# Mutating a minibinder against a nuclear transport factor 2 family protein

The target was a nuclear transport factor 2 family protein from Enterobacterales.

Target sequence: MSHENEEIIASKNRSLALEVLQTVGTERNYELMADDIVIEFPYGPSLGMPDRFEGKETVVTYLRQMAEQLKGLKMKDITVHSVAGNPDMVFAEYKGDAPTPGGGFYTQIYINRLTFRNGLMTSMREFWDPKRIVDALNGRFEGNV

Starting binder sequence: GRAEIEAKVAEHAVELLRKHPNDLEKVVKVSRAFAAFQAFVARLEGDKDSFGDDEEEFERALRRAVRRGVRIYRAE

Backbone model:
Amino acid sequence: MSHENEEIIASKNRSLALEVLQTVGTERNYELMADDIVIEFPYGPSLGMPDRFEGKETVVTYLRQMAEQLKGLKMKDITVHSVAGNPDMVFAEYKGDAPTPGGGFYTQIYINRLTFRNGLMTSMREFWDPKRIVDALNGRFEGNV
Amino acid sequence: GRAEIEAKVAEHAVELLRKHPNDLEKVVKVSRAFAAFQAFVARLEGDKDSFGDDEEEFERALRRAVRRGVRIYRAE
Repeated sequence: MSHENEEIIASKNRSLALEVLQTVGTERNYELMADDIVIEFPYGPSLGMPDRFEGKETVVTYLRQMAEQLKGLKMKDITVHSVAGNPDMVFAEYKGDAPTPGGGFYTQIYINRLTFRNGLMTSMREFWDPKRIVDALNGRFEGNV
Repeated sequence: GRAEIEAKVAEHAVELLRKHPNDLEKVVKVSRAFAAFQAFVARLEGDKDSFGDDEEEFERALRRAVRRGVRIYRAE
């Protein structure tokens, strides 16, 4: 595999990762997923949630419910990074926010490891602060963030 | 509570069966993800009669709800 071919793939996958993160909560986001996608939330068990969902329909079912709970969630301050020697893998750092029903904001800082095959996302492993999720769904976040 | 969550899971399972009438394994798998999130939200909203920490009880309720969905689907 030539270095030039690896950089072309890596560059495309960085662009796809950015698009995945910019389309959270929309049908375009789901269109970017492979049929055999696996998503992981390593800190999910601290909330009593599963840490893994396999298959596009299962993943989309979960993600639609989360999008309903955090309407207006937007990711910002996104940086994407290729992995040397593995052009199919991207790491990202980003922030997210959404309004809460009590007039405050949900805020979060994320790290995500994404993988791609043939222009589609095949996996993600997303790390976040569980307390911020609990506080947002309990209405504990205020508008001073 | 539990009864409300089971009813939502059964209704959702009917929709899954319309899409996958011959793939009950997929219906159960997708229903599990749906139910887990419903139980999680109910627990956070203060519904103490939600199952989420008792895996055996959760699985029994899930199976009950999916079987209800199958019965509804077949009657249509």

All structures and binding outcomes described here were computed rather than measured.

Mutant 1. V41K put a long, charged side chain in the binder's second helix, where valine had rested against target Q69. The mutation was predicted to diminish binding greatly, and the starting design was kept. No reliable bound arrangement emerged, so contacts could not explain the loss. Lysine apparently suited these particular surroundings poorly.

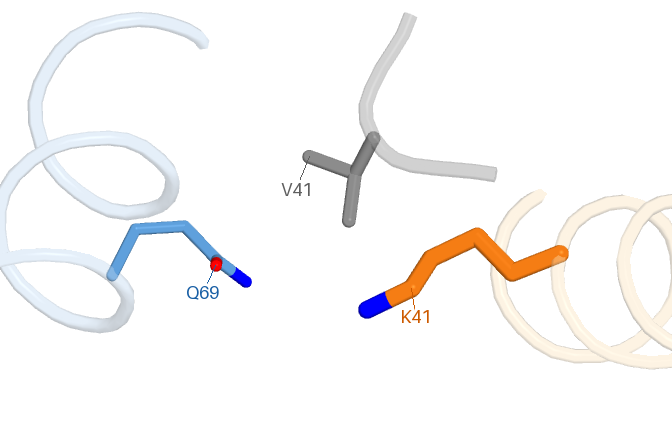
V41K overlaid on the earlier design's pose near target Q69, with the old side chain gray, the new one orange and the target blue. These views use one predicted model apiece and draw its polar contacts as dashes; the text counts only contacts that most of the models share.

Mutant 2. A33N/F34R/R43E/L44I changed the same helix. Binder A33 had touched target F53, F34 had lain against target T61 and Q65, R43 had hydrogen-bonded to the target's L47 backbone, and L44 had met target V134 and L137. The mutant came out far behind in the prediction and could not be placed with confidence. Polar groups at formerly nonpolar contacts may have been costly, but no single mutation could be blamed.

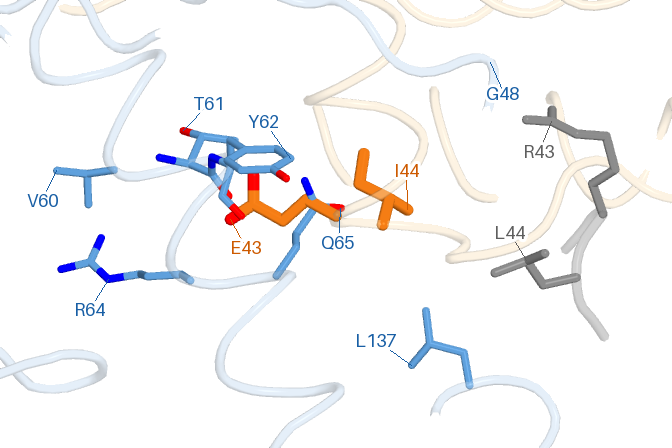
L44I and R43E overlaid on the earlier pose, with target residues including G48, Q65 and L137.

Mutant 3. In K29Q/V30A/A33D/L44M, the original lysine had hydrogen-bonded to the target's E54 backbone, and the valine had touched target E57, T58 and T61. The alanine had faced target F53, and the leucine target V134 and L137. The modelled interface deteriorated sharply, leaving no trustworthy pose. One possible cause was the aspartate, whose charge would be expensive to bury beside an aromatic ring.

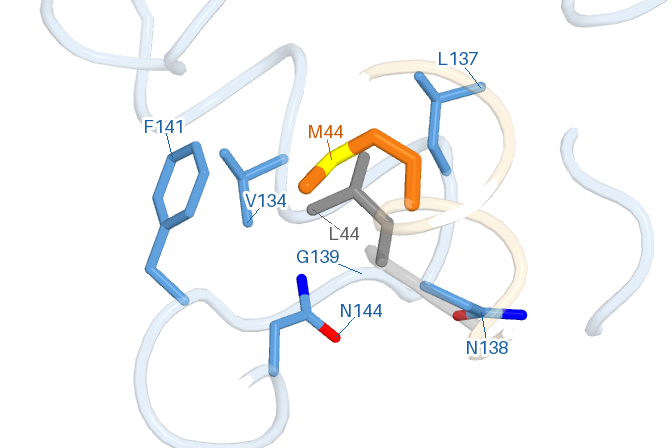
L44M with target residues including V134, L137 and N138.

Mutant 4. K29R/Q38M replaced two hydrogen-bonding binder residues: K29 had reached the backbone of target E54, and Q38 had paired with target Q65. Predicted binding was much diminished, and the binder's placement became uncertain. Methionine cannot reproduce glutamine's hydrogen bonding, and arginine keeps lysine's charge but alters its geometry, so either change might have mattered.

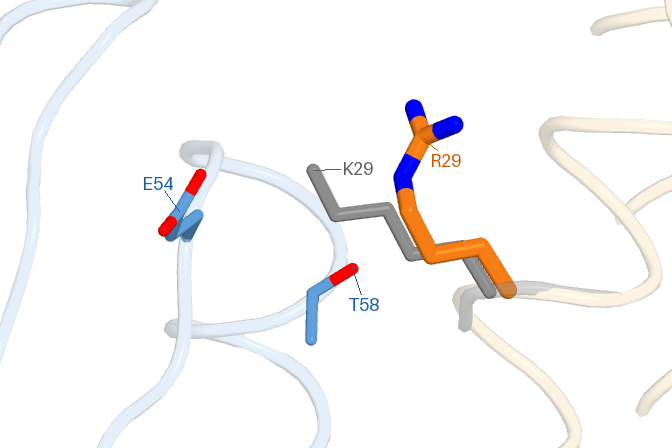
K29R beside target E54 and T58.

Mutant 5. F37W/F40I enlarged one binder ring and removed another. F37 had nestled among target M49, Y62, Q65, M66 and Q69, while F40 had covered target L47 and M49. The pair finished far behind the starting design in the prediction, without a dependable bound structure. Both replacements were hydrophobic, which suggested that shape mattered here as well as greasiness.

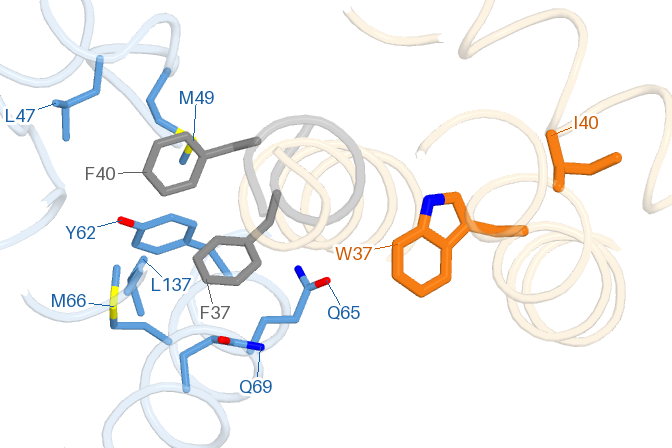
F37W and F40I overlaid on the earlier pose, with target residues including L47, M49, Y62 and M66.

Mutant 6. L16I/V41D/L44N/E45Q altered binder L16 and E45, which had only grazed target E57 and N138 respectively. It also replaced V41, against target Q69, and L44, against target V134 and L137. The modelled interface deteriorated severely, and the starting design remained the best design so far. There were no credible new contacts to inspect, though asparagine was plausibly a poor partner for two hydrophobic target side chains.

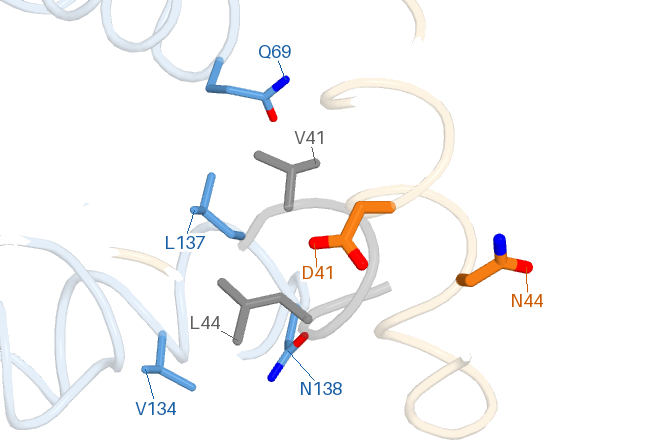
L44N and V41D overlaid on the earlier pose, with target Q69, V134, L137 and N138.

Mutant 7. E15K/L44I reversed a charge in the binder's first helix, at a position with no lasting target contact, and reshaped the side chain facing target V134 and L137. The combination was predicted to boost binding and became the best design so far. I44 kept the same partners and K15 gained none, so the contacts did not explain the improvement or assign the credit. L44I had also been part of mutant 2, a reminder that a losing combination can contain an acceptable mutation.

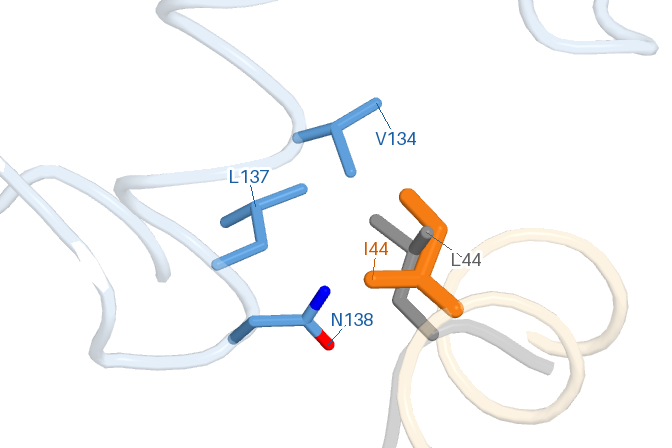
L44I beside target V134, L137 and N138.

Mutant 8. E45L exchanged a binder glutamate that had brushed target N138 for leucine. This mutant came out ahead in the prediction and was carried forward. L45 made only glancing contact with target L137 and N138, but binder R43 now leaned on target G48, and binder I44 reached target L47. Removing a charge beside a hydrophobic patch may have let this end of the helix settle more closely.

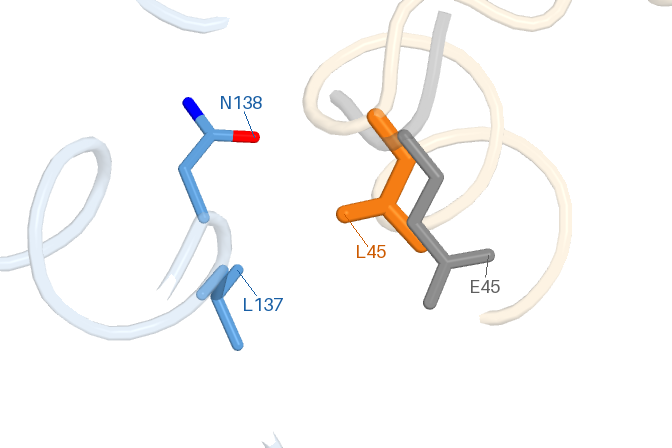
E45L beside target L137 and N138.

Mutant 9. A39R/V41K/K48E/V70R placed charged residues in the binder's second helix, the following loop and the third helix. Of the old residues, only V41 had a steady partner, target Q69. The modelled interface improved, and all four mutations joined the best design so far. K41 still lay against Q69, the other three made no persistent contact, and binder F40 gained target M66. That extra packing may have helped, although its source was not isolated. V41K had been strongly unfavorable in mutant 1, so tolerance for it seemed to depend on the rest of the sequence.

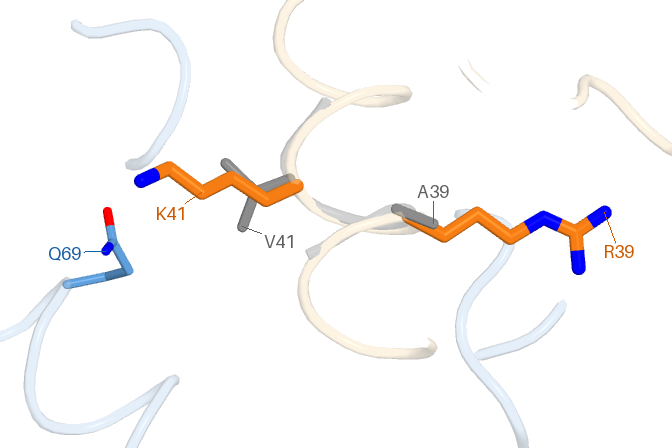
V41K and A39R, shown with target Q69.

Mutant 10. A33V/F37M enlarged the binder alanine that by now touched target F53 and T58, and replaced the ring lying among target Y62, Q65, M66 and Q69. It was predicted to diminish binding greatly. V33 added target T61 and Y62, while M37 traded target Q69 for M49. Elsewhere, binder F34 lost a backbone hydrogen bond with target Q65, binder A36 left target P50, and binder F40 left target M66. Extra bulk at position 33 or loss of the ring may have shifted the helix, so that local gains came at the expense of other contacts.

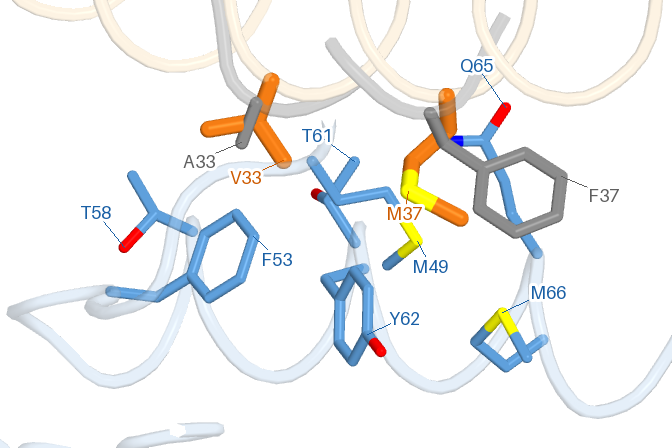
F37M and A33V among target residues including M49, F53, Y62 and M66.

Mutant 11. K19Q/F37Y replaced a binder lysine that had formed a salt bridge with target E57, and added a hydroxyl to the ring facing target Y62, Q65, M66 and Q69. The prediction put it behind the best design so far. Q19 scarcely reached E57, Y37 lost Q69, and binder F40 again parted from target M66. The missing charge pair, the need to accommodate a hydroxyl, or both could have been responsible.

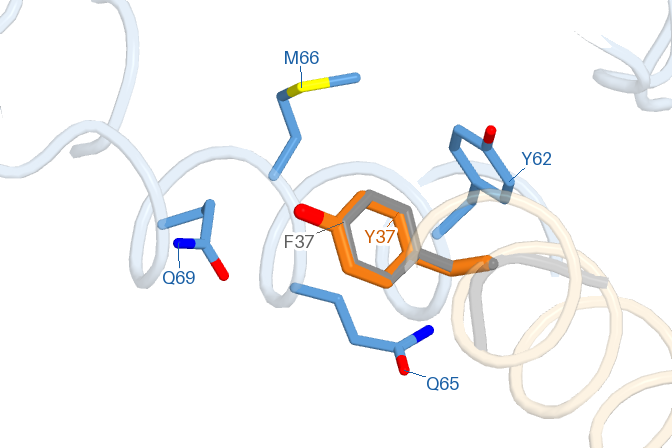
F37Y with target Y62, Q65, M66 and Q69.

Mutant 12. F40L changed only the binder phenylalanine spanning target L47, M49, M66 and L137. The modelled interface deteriorated. L40 retained L47 and M49 but missed the other two, and binder I44 lost target L47, although binder L45 picked up target F141. Leucine was probably too small to bridge this hydrophobic patch as the broad ring had done.

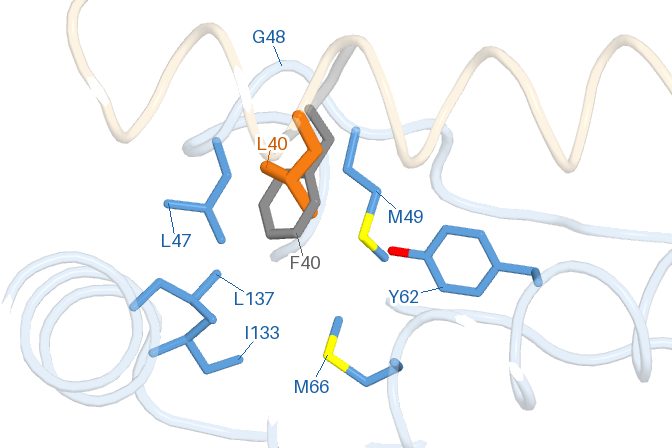
F40L among target residues including L47, M49, M66 and L137.

Mutant 13. L16Y/H20K/V30Y/L45H centered on target E57, which binder L16 had skimmed, H20 had touched and hydrogen-bonded to, and V30 had contacted along with target T61. Binder L45 had lightly met target L137 and N138. The mutant fell far behind in the prediction, with no convincing docked arrangement. Two tyrosines may have crowded the area around E57, though the other mutations could also have contributed.

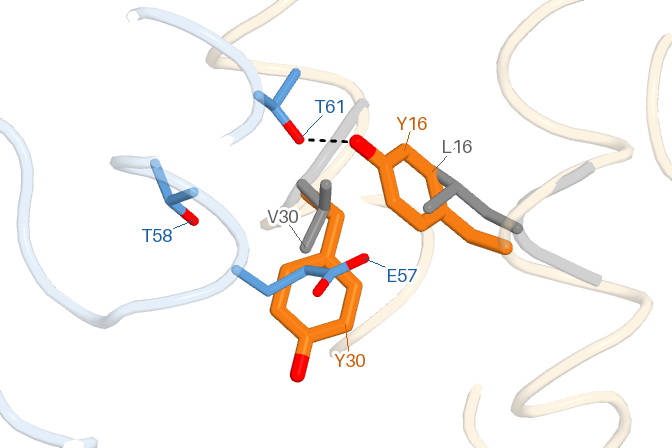
V30Y and L16Y near target E57, T58 and T61.

Mutant 14. F34V/F37L/K41R/R43I removed two binder rings: F34 had rested on target T61 and Q65, with a backbone hydrogen bond to the latter, and F37 had contacted target Y62, Q65, M66 and Q69. Binder K41 and R43 had touched target Q69 and G48 respectively. Together, the mutations were predicted to diminish binding drastically. The pose was too uncertain to interpret, but smaller side chains may have left the middle of the interface underfilled.

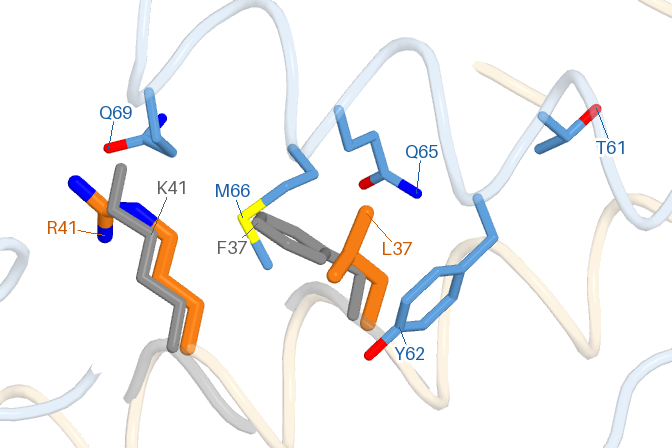
F37L and K41R overlaid on the earlier pose, with target T61, Y62, Q65, M66 and Q69.

Mutant 15. F34Q/F37L/K41T/L45H replaced the same two rings around target Q65, the lysine against target Q69, and the leucine near target L137 and N138. It came out behind in the prediction. Q34 retained only target T61, binder L37 lost target Y62, and T41 made just faint contacts. Binder Q38 also lost its hydrogen bond to target Q65, and binder F40 its contact with target M66. H45 met target N138 and hydrogen-bonded to the target's L137 backbone, while binder R43 exchanged target G48 for a hydrogen bond to the target's L47 backbone. These peripheral bonds apparently could not make up for the central losses.

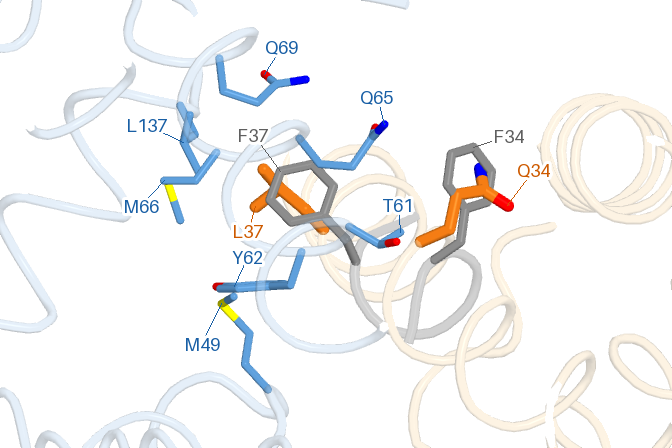
F37L and F34Q with target residues including T61, Y62, Q65 and M66.

Mutant 16. A36L/F37L/Q38K/I44M changed the binder's alanine against target P50, its ring beside target Y62 and M66, its glutamine bonded to target Q65, and its isoleucine on target L47, V134 and L137. The modelled interface deteriorated greatly, and no reliable placement was found. Crowding at P50, reduced packing or a lost hydrogen bond could each have played a part.

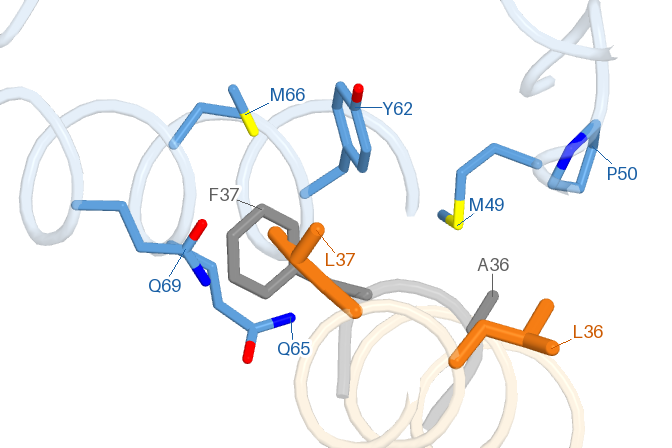
F37L and A36L with target residues including M49, P50, Y62 and Q65.

The best design overall was mutant 9, which carried E15K/A39R/V41K/L44I/E45L/K48E/V70R. It came out far ahead of the starting design in the prediction, with a confidently modelled interface.

Final binder sequence: GRAEIEAKVAEHAVKLLRKHPNDLEKVVKVSRAFAAFQRFKARILGDEDSFGDDEEEFERALRRAVRRGRRIYRAE

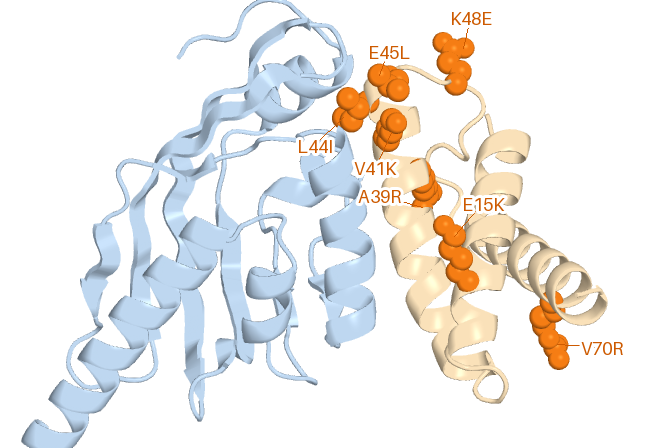
The whole final complex, with the target pale blue, the binder pale orange and side chains that differ from the start as orange spheres.

The predictions favored a binder whose second helix presented an aromatic face: F34 against target T61 and Q65, F37 among target Y62, Q65, M66 and Q69, and F40 across target L47, M49, M66 and L137. The evidence was cleanest for F40, which was mutated alone. Every mutant that replaced F37 also lost, though always with other mutations present. Small nonpolar residues at binder positions 30, 33 and 36 appeared to let the helix lie close. Toward its end, the predictions favored a hydrophobic residue such as isoleucine at 44 and, in an isolated comparison, leucine over glutamate at 45.

Around this core, the favored design kept polar links from binder K19 and H20 to target E57, from K29 to the target's E54 backbone, and from Q38 to target Q65. Lysine at binder position 41 was acceptable only alongside other changes. The predictions argued against combinations that shrank or reshaped the phenylalanines, put bulk or polarity at the small positions, or gave up those polar links, even when new contacts appeared elsewhere.